The target was the bacterial twitching motility protein PilT.

Target sequence: MTYCLDANVYIEAHRRYYAFDIAPGFWDAFSDWAAQGIILSPLPIYDEIAHTKDQLAEWAKAHKESLFVTPDESTVTAYSEIADLAVRHYEPQHVQVFLKGADPWVIAYAKAHDFVVVTMESLKAEQPSKKSSLIAGEIKIPNICQRIEVKFINTFDLLRVLRLTLR

Starting minibinder sequence: MSNYELFVDVYLLLVEILEYARNGEYDSKEAKELKKEFKKLLKKLESVGPSNRSFVKKLEKYLKNV

Co-folded model of the target and the binder:
Amino acid sequence: MTYCLDANVYIEAHRRYYAFDIAPGFWDAFSDWAAQGIILSPLPIYDEIAHTKDQLAEWAKAHKESLFVTPDESTVTAYSEIADLAVRHYEPQHVQVFLKGADPWVIAYAKAHDFVVVTMESLKAEQPSKKSSLIAGEIKIPNICQRIEVKFINTFDLLRVLRLTLR
Amino acid sequence: MSNYELFVDVYLLLVEILEYARNGEYDSKEAKELKKEFKKLLKKLESVGPSNRSFVKKLEKYLKNV
Repeated sequence: MTYCLDANVYIEAHRRYYAFDIAPGFWDAFSDWAAQGIILSPLPIYDEIAHTKDQLAEWAKAHKESLFVTPDESTVTAYSEIADLAVRHYEPQHVQVFLKGADPWVIAYAKAHDFVVVTMESLKAEQPSKKSSLIAGEIKIPNICQRIEVKFINTFDLLRVLRLTLR
Repeated sequence: MSNYELFVDVYLLLVEILEYARNGEYDSKEAKELKKEFKKLLKKLESVGPSNRSFVKKLEKYLKNV
């Protein structure tokens, strides 16, 4: 099984859960899993995390070839499906934010290849606005995944499935 | 510009046009300018590769059904 990671898996691990100086084994495991083809992220995720001057950006640059993949034609087809859903169901300002970012590419790549999305986001209750019948809230990865039947787990679930033990 | 990045630009412009349409402003000067630019982007997308023709037709149909 292959796992497709959103940007916050890396960012929250770096900033909150598994800092490089506290838990280097987390990052060594990610390096090994990338080399084995077990985890990946689409190239737009790289673009979001590699432009800073922090240790995460340095790590991402070092793993560009092993971990980050260019969207293929089947991924573009899935992106179009996701964009259509977003336009039909959500207020335009939220659609624009969502489509500008890397998140739809994560979902699209996972859909196209039957991979599992990894995200720290949670399902959000969605209510159409009284004015437009469109959802007036941020578009979350789990909510799109549910609409198009893409499986998703969080970072902690990933570590348990892959049986990581940090020392 | 890569093929997939052009799809982002196309969809972002479509969202702007649809906002004008939902506000009853589909025939405004601003919306007509956006539709003109959208058609330019669709020609660019089609020119990048013949496999994009079906996406171009889908997006043109989307605009007509507004």

All structures and binding outcomes described here were computational predictions, and none was measured.

## Variant 1

Mutating binder tyrosine 4 to tryptophan and serine 51 to lysine left predicted affinity essentially unchanged, so the starting design remained the running best. Trp4 still packed against target Pro44, Pro71 and Trp105 but lost Thr70. Lys51 replaced a hydrogen bond to target Glu73 with a salt bridge, without net benefit.

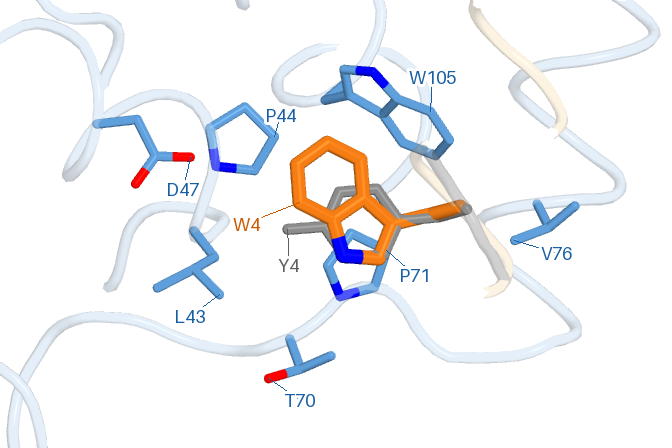
Tyrosine 4 to tryptophan near target Pro44, Pro71 and Trp105, with the old side chain gray, the new one orange and target residues blue. Throughout, dashed lines are the polar contacts of just the one model drawn; a bond that most other predictions lack is treated as absent in the text.

## Variant 2

With binder phenylalanine 7 changed to aspartate and tyrosine 11 to leucine, the design ranked far lower and was discarded. No binding mode could be reliably modelled. Phe7 had covered target Val76, a poor neighbor for a charge, and leucine could not reproduce the hydrogen bonds from Tyr11 to target Ser80 and Asp84.

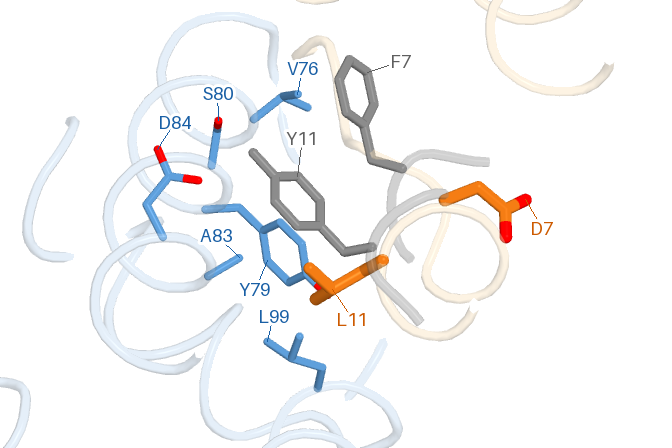
Phenylalanine 7 to aspartate and tyrosine 11 to leucine, superimposed on the earlier pose near target Val76, Ser80 and Asp84.

## Variant 3

Changing binder valine 8 to glutamine and glutamate 16 to methionine was expected to enhance affinity, and this variant became the running best. Val8 had simply packed against target Trp105. Gln8 hydrogen-bonded to that residue and to the backbone of target Leu99 and Lys100, while resting against Tyr79. Binder Arg22 also gained a salt bridge to target Glu91. Position 16 only grazed target Gln96 before and after, making Gln8 the likelier contributor, although neither mutation was tested alone.

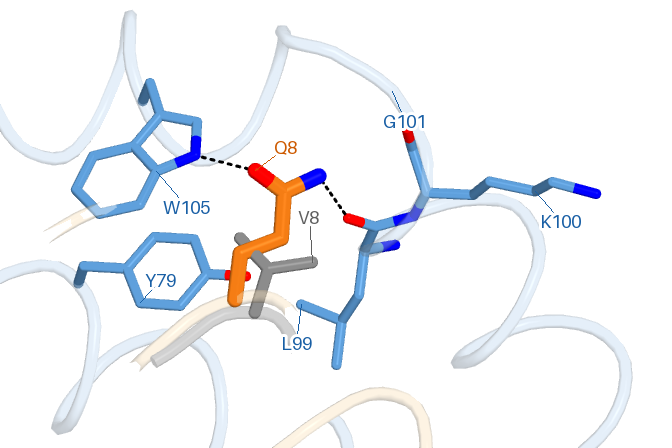
Valine 8 to glutamine among target Tyr79, Leu99, Lys100 and Trp105.

## Variant 4

Binder glutamine 8 to threonine, with glutamate 19 to glutamine, sharply decreased predicted affinity and was not kept. Thr8 hydrogen-bonded to target Trp105 but seemed too short to reach Tyr79 or the backbone of Leu99 and Lys100. Gln19 retained target Pro92 and lost Gln93.

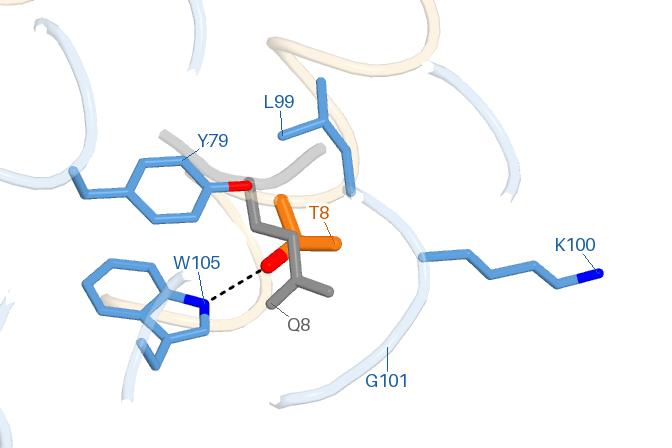
Glutamine 8 to threonine beside target Tyr79, Leu99, Lys100 and Trp105.

## Variant 5

The combination of binder tyrosine 11 to leucine and leucine 12 to valine ranked lower and was set aside. Leu11 packed against target Tyr79, Ser80 and Ala83 but offered no hydrogen bond to Ser80 or Asp84. The smaller Val12 lost target Gln96, so polar bonding and packing were both diminished.

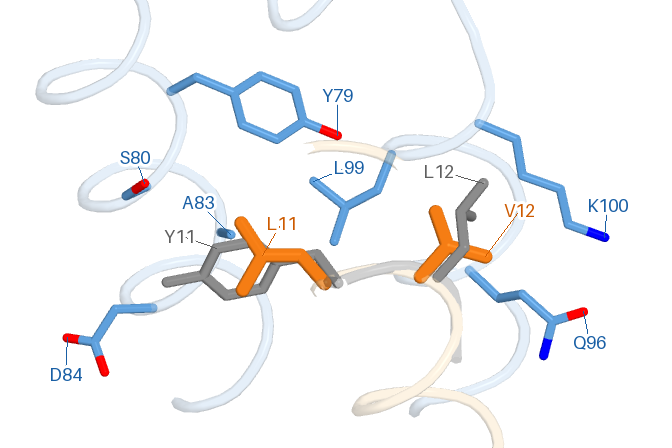
Tyrosine 11 to leucine and leucine 12 to valine near target Ser80, Asp84 and Gln96.

## Variant 6

Predicted affinity decreased when binder phenylalanine 7 was mutated to tyrosine and tyrosine 11 to valine, and the running best stood. Tyr7 kept target Val76 and added Trp105. Val11, however, reached only target Tyr79, giving up Ser80, Ala83 and Asp84, which suggested that this helical face needed a larger side chain.

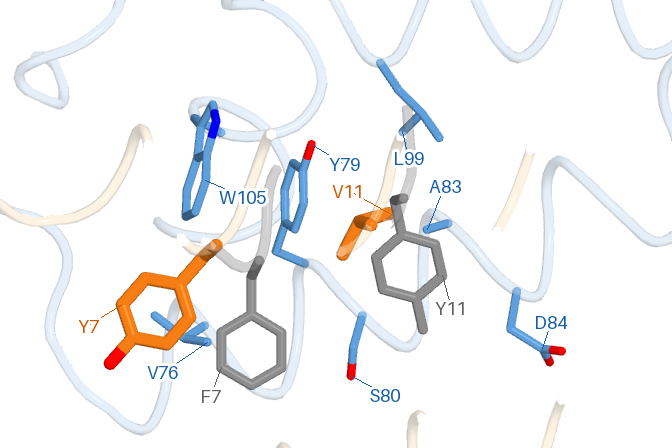
Phenylalanine 7 to tyrosine and tyrosine 11 to valine near target Val76, Tyr79 and Ser80.

## Variant 7

Binder tyrosine 11 to phenylalanine and leucine 12 to glutamine were together expected to reduce affinity greatly, and neither was retained. Phe11 still packed on the target helix but lacked the hydroxyl for hydrogen bonding. Gln12 bonded to the backbone of target Gln96 while losing Leu99 and Lys100. Either loss could have been responsible.

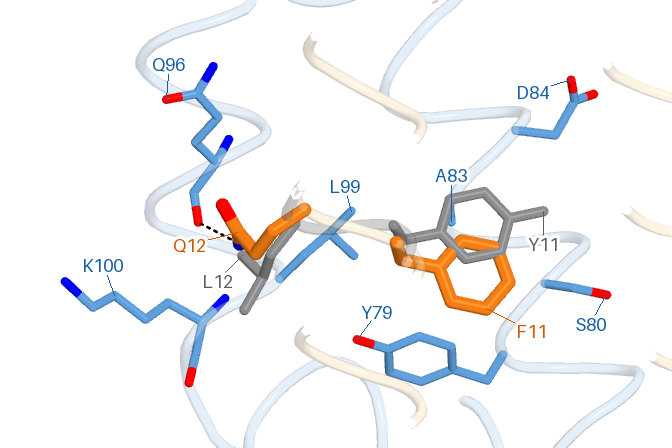
Tyrosine 11 to phenylalanine and leucine 12 to glutamine near target Ser80, Asp84, Gln96 and Leu99.

## Variant 8

A variant changing binder tyrosine 11 to leucine and lysine 58 to glutamate ranked much lower and was dropped. Leu11 touched only target Tyr79. Lys58 had formed a salt bridge with target Asp84, whereas the like-charged Glu58 made no stable contact, so that aspartate lost both partners.

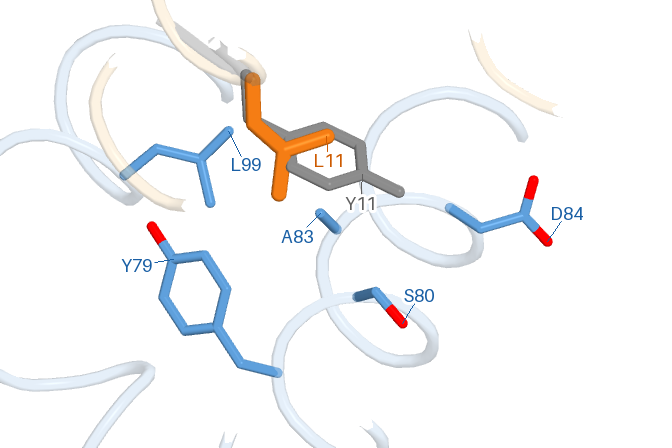
Tyrosine 11 to leucine beside target Tyr79, Ser80, Ala83 and Asp84.

## Variant 9

Mutating binder leucine 12 to phenylalanine and phenylalanine 55 to asparagine caused a large decrease in predicted affinity, and the pair was rejected. Phe12 kept target Gln96 and Lys100 but lost Leu99, perhaps because a flat ring fitted less well than a branched chain. Asn55 barely reached target Ser80, whereas Phe55 had packed against both Thr77 and Ser80.

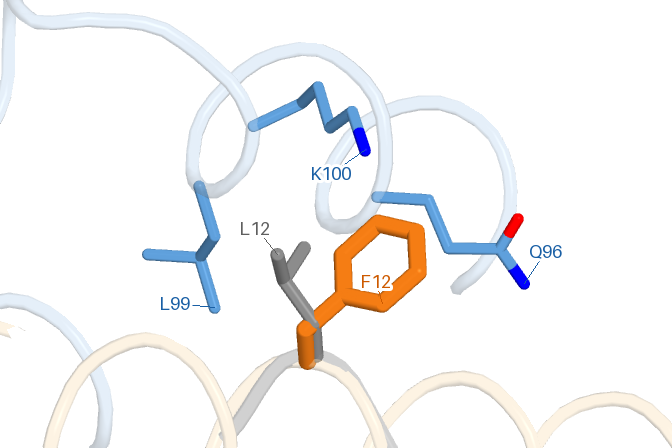
Leucine 12 to phenylalanine against target Gln96, Leu99 and Lys100.

## Variant 10

Binder glutamine 8 to phenylalanine, paired with arginine 22 to asparagine, ranked far lower and was not carried forward. The predicted placement was too uncertain to assign contacts. Chemically, phenylalanine could not replace the hydrogen bonds of Gln8, nor asparagine the salt bridge from Arg22 to target Glu91.

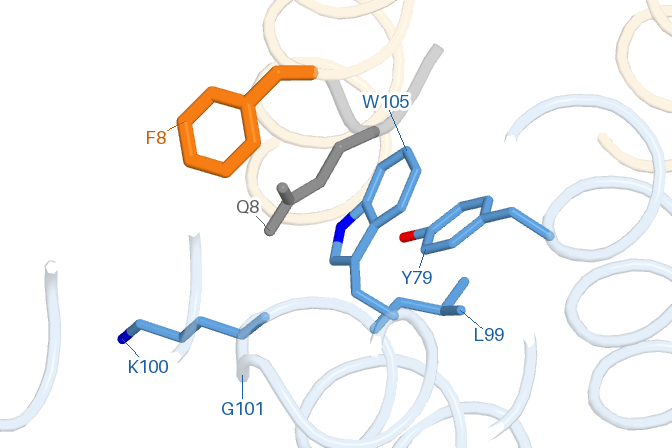
Glutamine 8 to phenylalanine with target Tyr79, Leu99, Lys100 and Trp105.

## Variant 11

Changing binder glutamate 19 to methionine and phenylalanine 55 to proline was expected to have little effect on affinity, and the running best was retained. Met19 kept target Pro92 but lost Gln93, and Pro55 had no consistent target contact. The packing of Phe55 thus appeared dispensable, pointing to Phe12 as the likelier problem in variant 9.

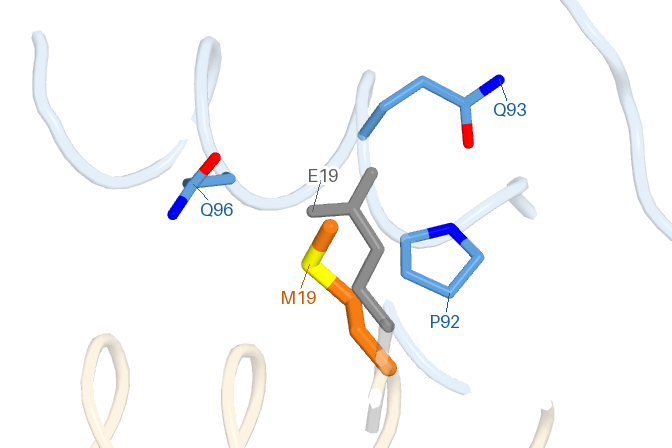
Glutamate 19 to methionine near target Pro92, Gln93 and Gln96.

## Variant 12

Predicted affinity fell steeply with binder glutamine 8 to asparagine and phenylalanine 55 to asparagine, so both were discarded. Asn8, shorter by a methylene, hydrogen-bonded to target Tyr79 and Trp105 but missed the backbone of Leu99 and Lys100. Asn55 only brushed the target. Since proline had been tolerated there, position 8 was the more probable cause.

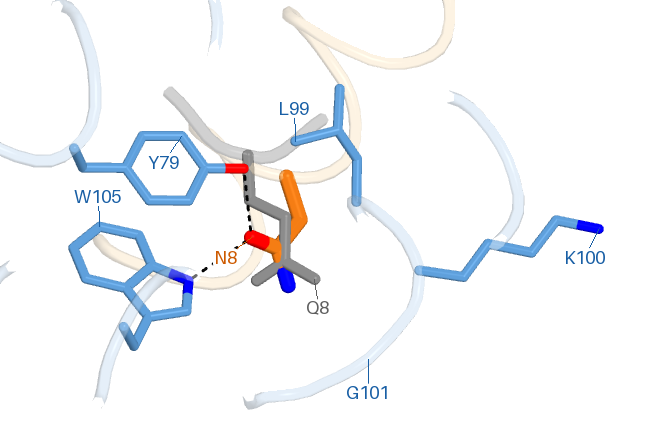
Glutamine 8 to asparagine among target Tyr79, Leu99, Lys100 and Trp105.

## Variant 13

Binder asparagine 3 to lysine and glutamine 8 to asparagine gave a variant that ranked far lower and was not adopted. Lys3 formed a salt bridge with target Glu73, where Asn3 had merely grazed Val76. Asn8 bonded to target Tyr79 and the Leu99 backbone but lost Trp105 and Lys100. Asparagine seemed unable to span this site as glutamine did.

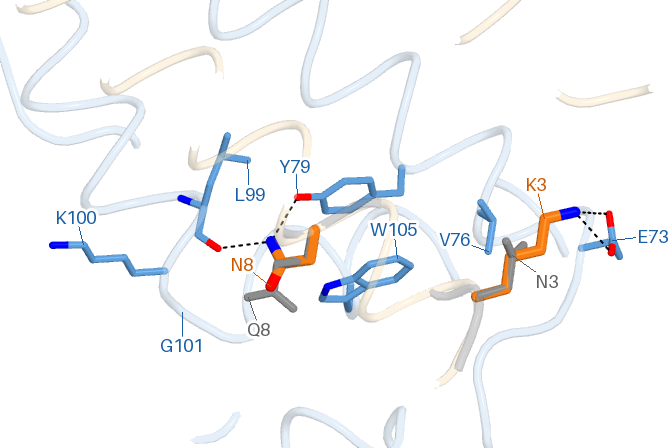
Asparagine 3 to lysine and glutamine 8 to asparagine near target Glu73, Tyr79, Leu99 and Trp105.

## Variant 14

Mutating binder tyrosine 11 to tryptophan and arginine 22 to glutamine increased predicted affinity, and both were carried into the new running best. Trp11 covered target Ser80, Ala83 and Asp84, extended to Tyr79 and hydrogen-bonded to Ser80, though no longer to Asp84. Unlike leucine, valine or phenylalanine, it combined a broad ring with a hydrogen-bond donor, which may explain its fit. Gln22 exchanged the salt bridge to target Glu91 for a hydrogen bond and packed against Pro92. The contributions could not be separated.

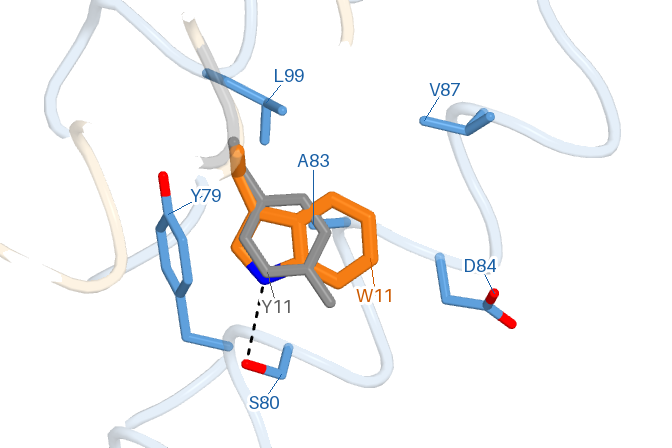
Tyrosine 11 to tryptophan against target Tyr79, Ser80, Ala83 and Asp84.

## Variant 15

With binder phenylalanine 7 changed to tyrosine and valine 15 to alanine, the design ranked about the same and did not replace the running best. Tyr7 preserved packing on target Val76. Ala15 kept target Val95 and traded packing on Pro92 and Gln96 for a backbone hydrogen bond to Gln96. Binder Leu18 moved onto target Pro92, possibly compensating.

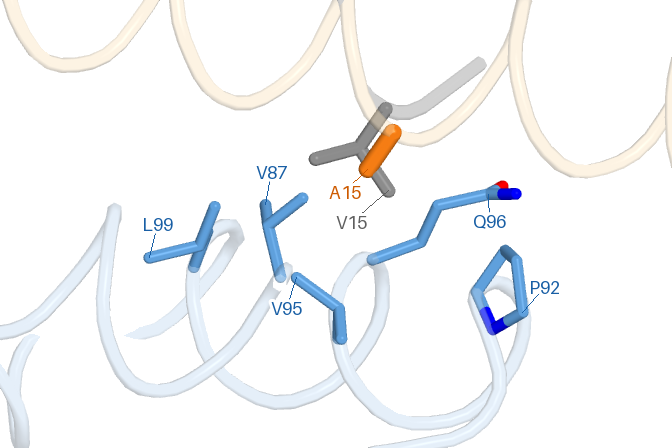
Valine 15 to alanine near target Pro92, Val95 and Gln96.

## Variant 16

Binder tyrosine 4 to proline and serine 51 to lysine produced no clear change in predicted affinity and were not kept. Pro4 lost target Pro44 and Thr70 but packed against Pro71, Val76 and Trp105, suggesting that a compact nonpolar ring could suffice. Lys51 again formed a salt bridge with target Glu73 without evident gain.

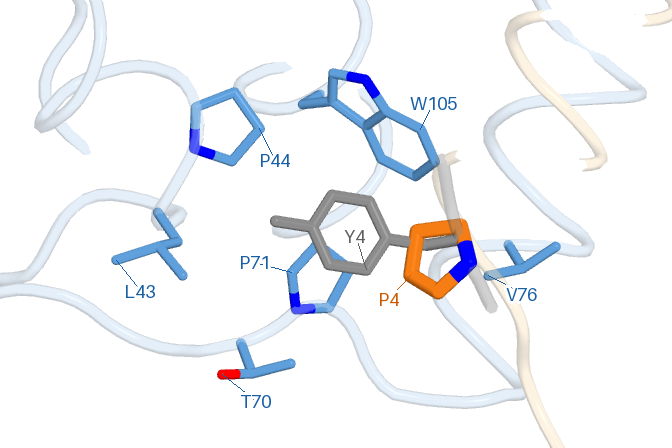
Tyrosine 4 to proline near target Pro71, Val76 and Trp105.

## Variant 17

Changing binder phenylalanine 7 to glutamine and leucine 12 to histidine was expected to reduce affinity, and the variant was set aside. Gln7 stayed on target Val76 and added a hydrogen bond to Ser80, but offered less nonpolar surface. His12 lost target Leu99, as glutamine and phenylalanine had there.

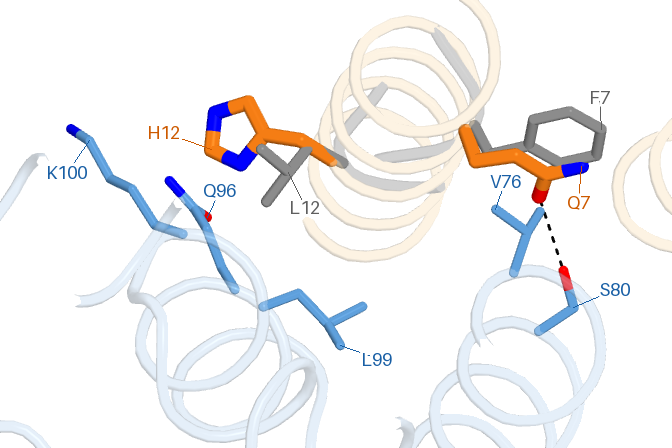
Phenylalanine 7 to glutamine and leucine 12 to histidine near target Val76, Ser80 and Leu99.

## Variant 18

Binder tyrosine 4 to tryptophan, with tyrosine 62 to methionine, ranked level with the running best, which was retained. Trp4 again kept target Pro44, Pro71 and Trp105 while losing Thr70. Met62 preserved packing on target Val87 but gave up a hydrogen bond to Asp84, apparently at little cost.

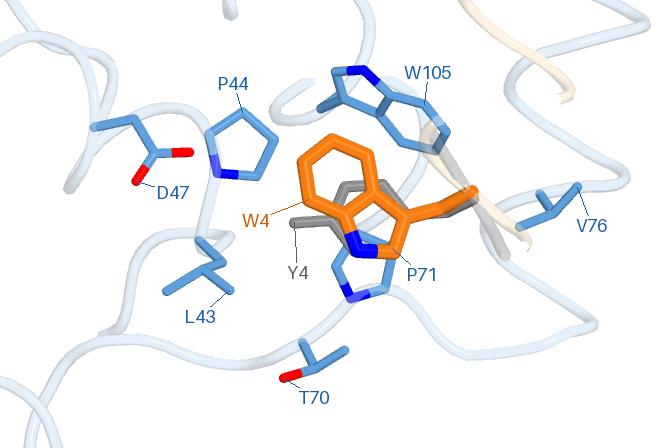
Tyrosine 4 to tryptophan beside target Pro44, Thr70, Pro71 and Trp105.

## Final design

Variant 14 was the overall best, ranking far higher than the start with a confidently predicted interface. It carried Gln8, Trp11, Met16 and Gln22.

Final sequence: MSNYELFQDVWLLLVMILEYAQNGEYDSKEAKELKKEFKKLLKKLESVGPSNRSFVKKLEKYLKNV

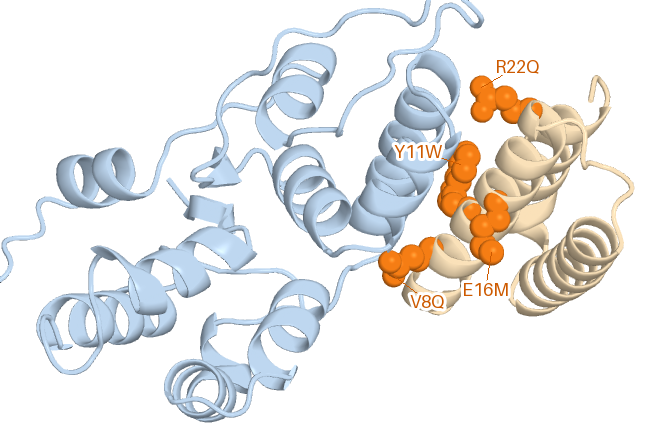
The final complex, with the target pale blue, the binder pale orange and side chains that differ from the start shown as orange spheres.

The binder's first helix carried most of the interface, and because mutations came in pairs, preferences at single positions remained inferences. The predictions favored glutamine at binder position 8, long enough to link target Trp105 with the Leu99 backbone. At position 11 they favored a large aromatic hydrogen-bond donor against target Tyr79, Ser80, Ala83 and Asp84, with tryptophan in the best design. Leucine suited position 12, across target Gln96, Leu99 and Lys100, and phenylalanine or tyrosine suited position 7, over target Val76. Glutamine or arginine at position 22 engaged target Glu91.

Binder positions 4, 15, 19, 51, 55 and 62 appeared more tolerant, and salt bridges to target Glu73 brought no evident advantage. The predictions argued against shortening Gln8 or making it aromatic, removing the ring or donor at position 11, replacing Leu12, placing aspartate or glutamine at position 7, and setting an acidic residue opposite target Asp84.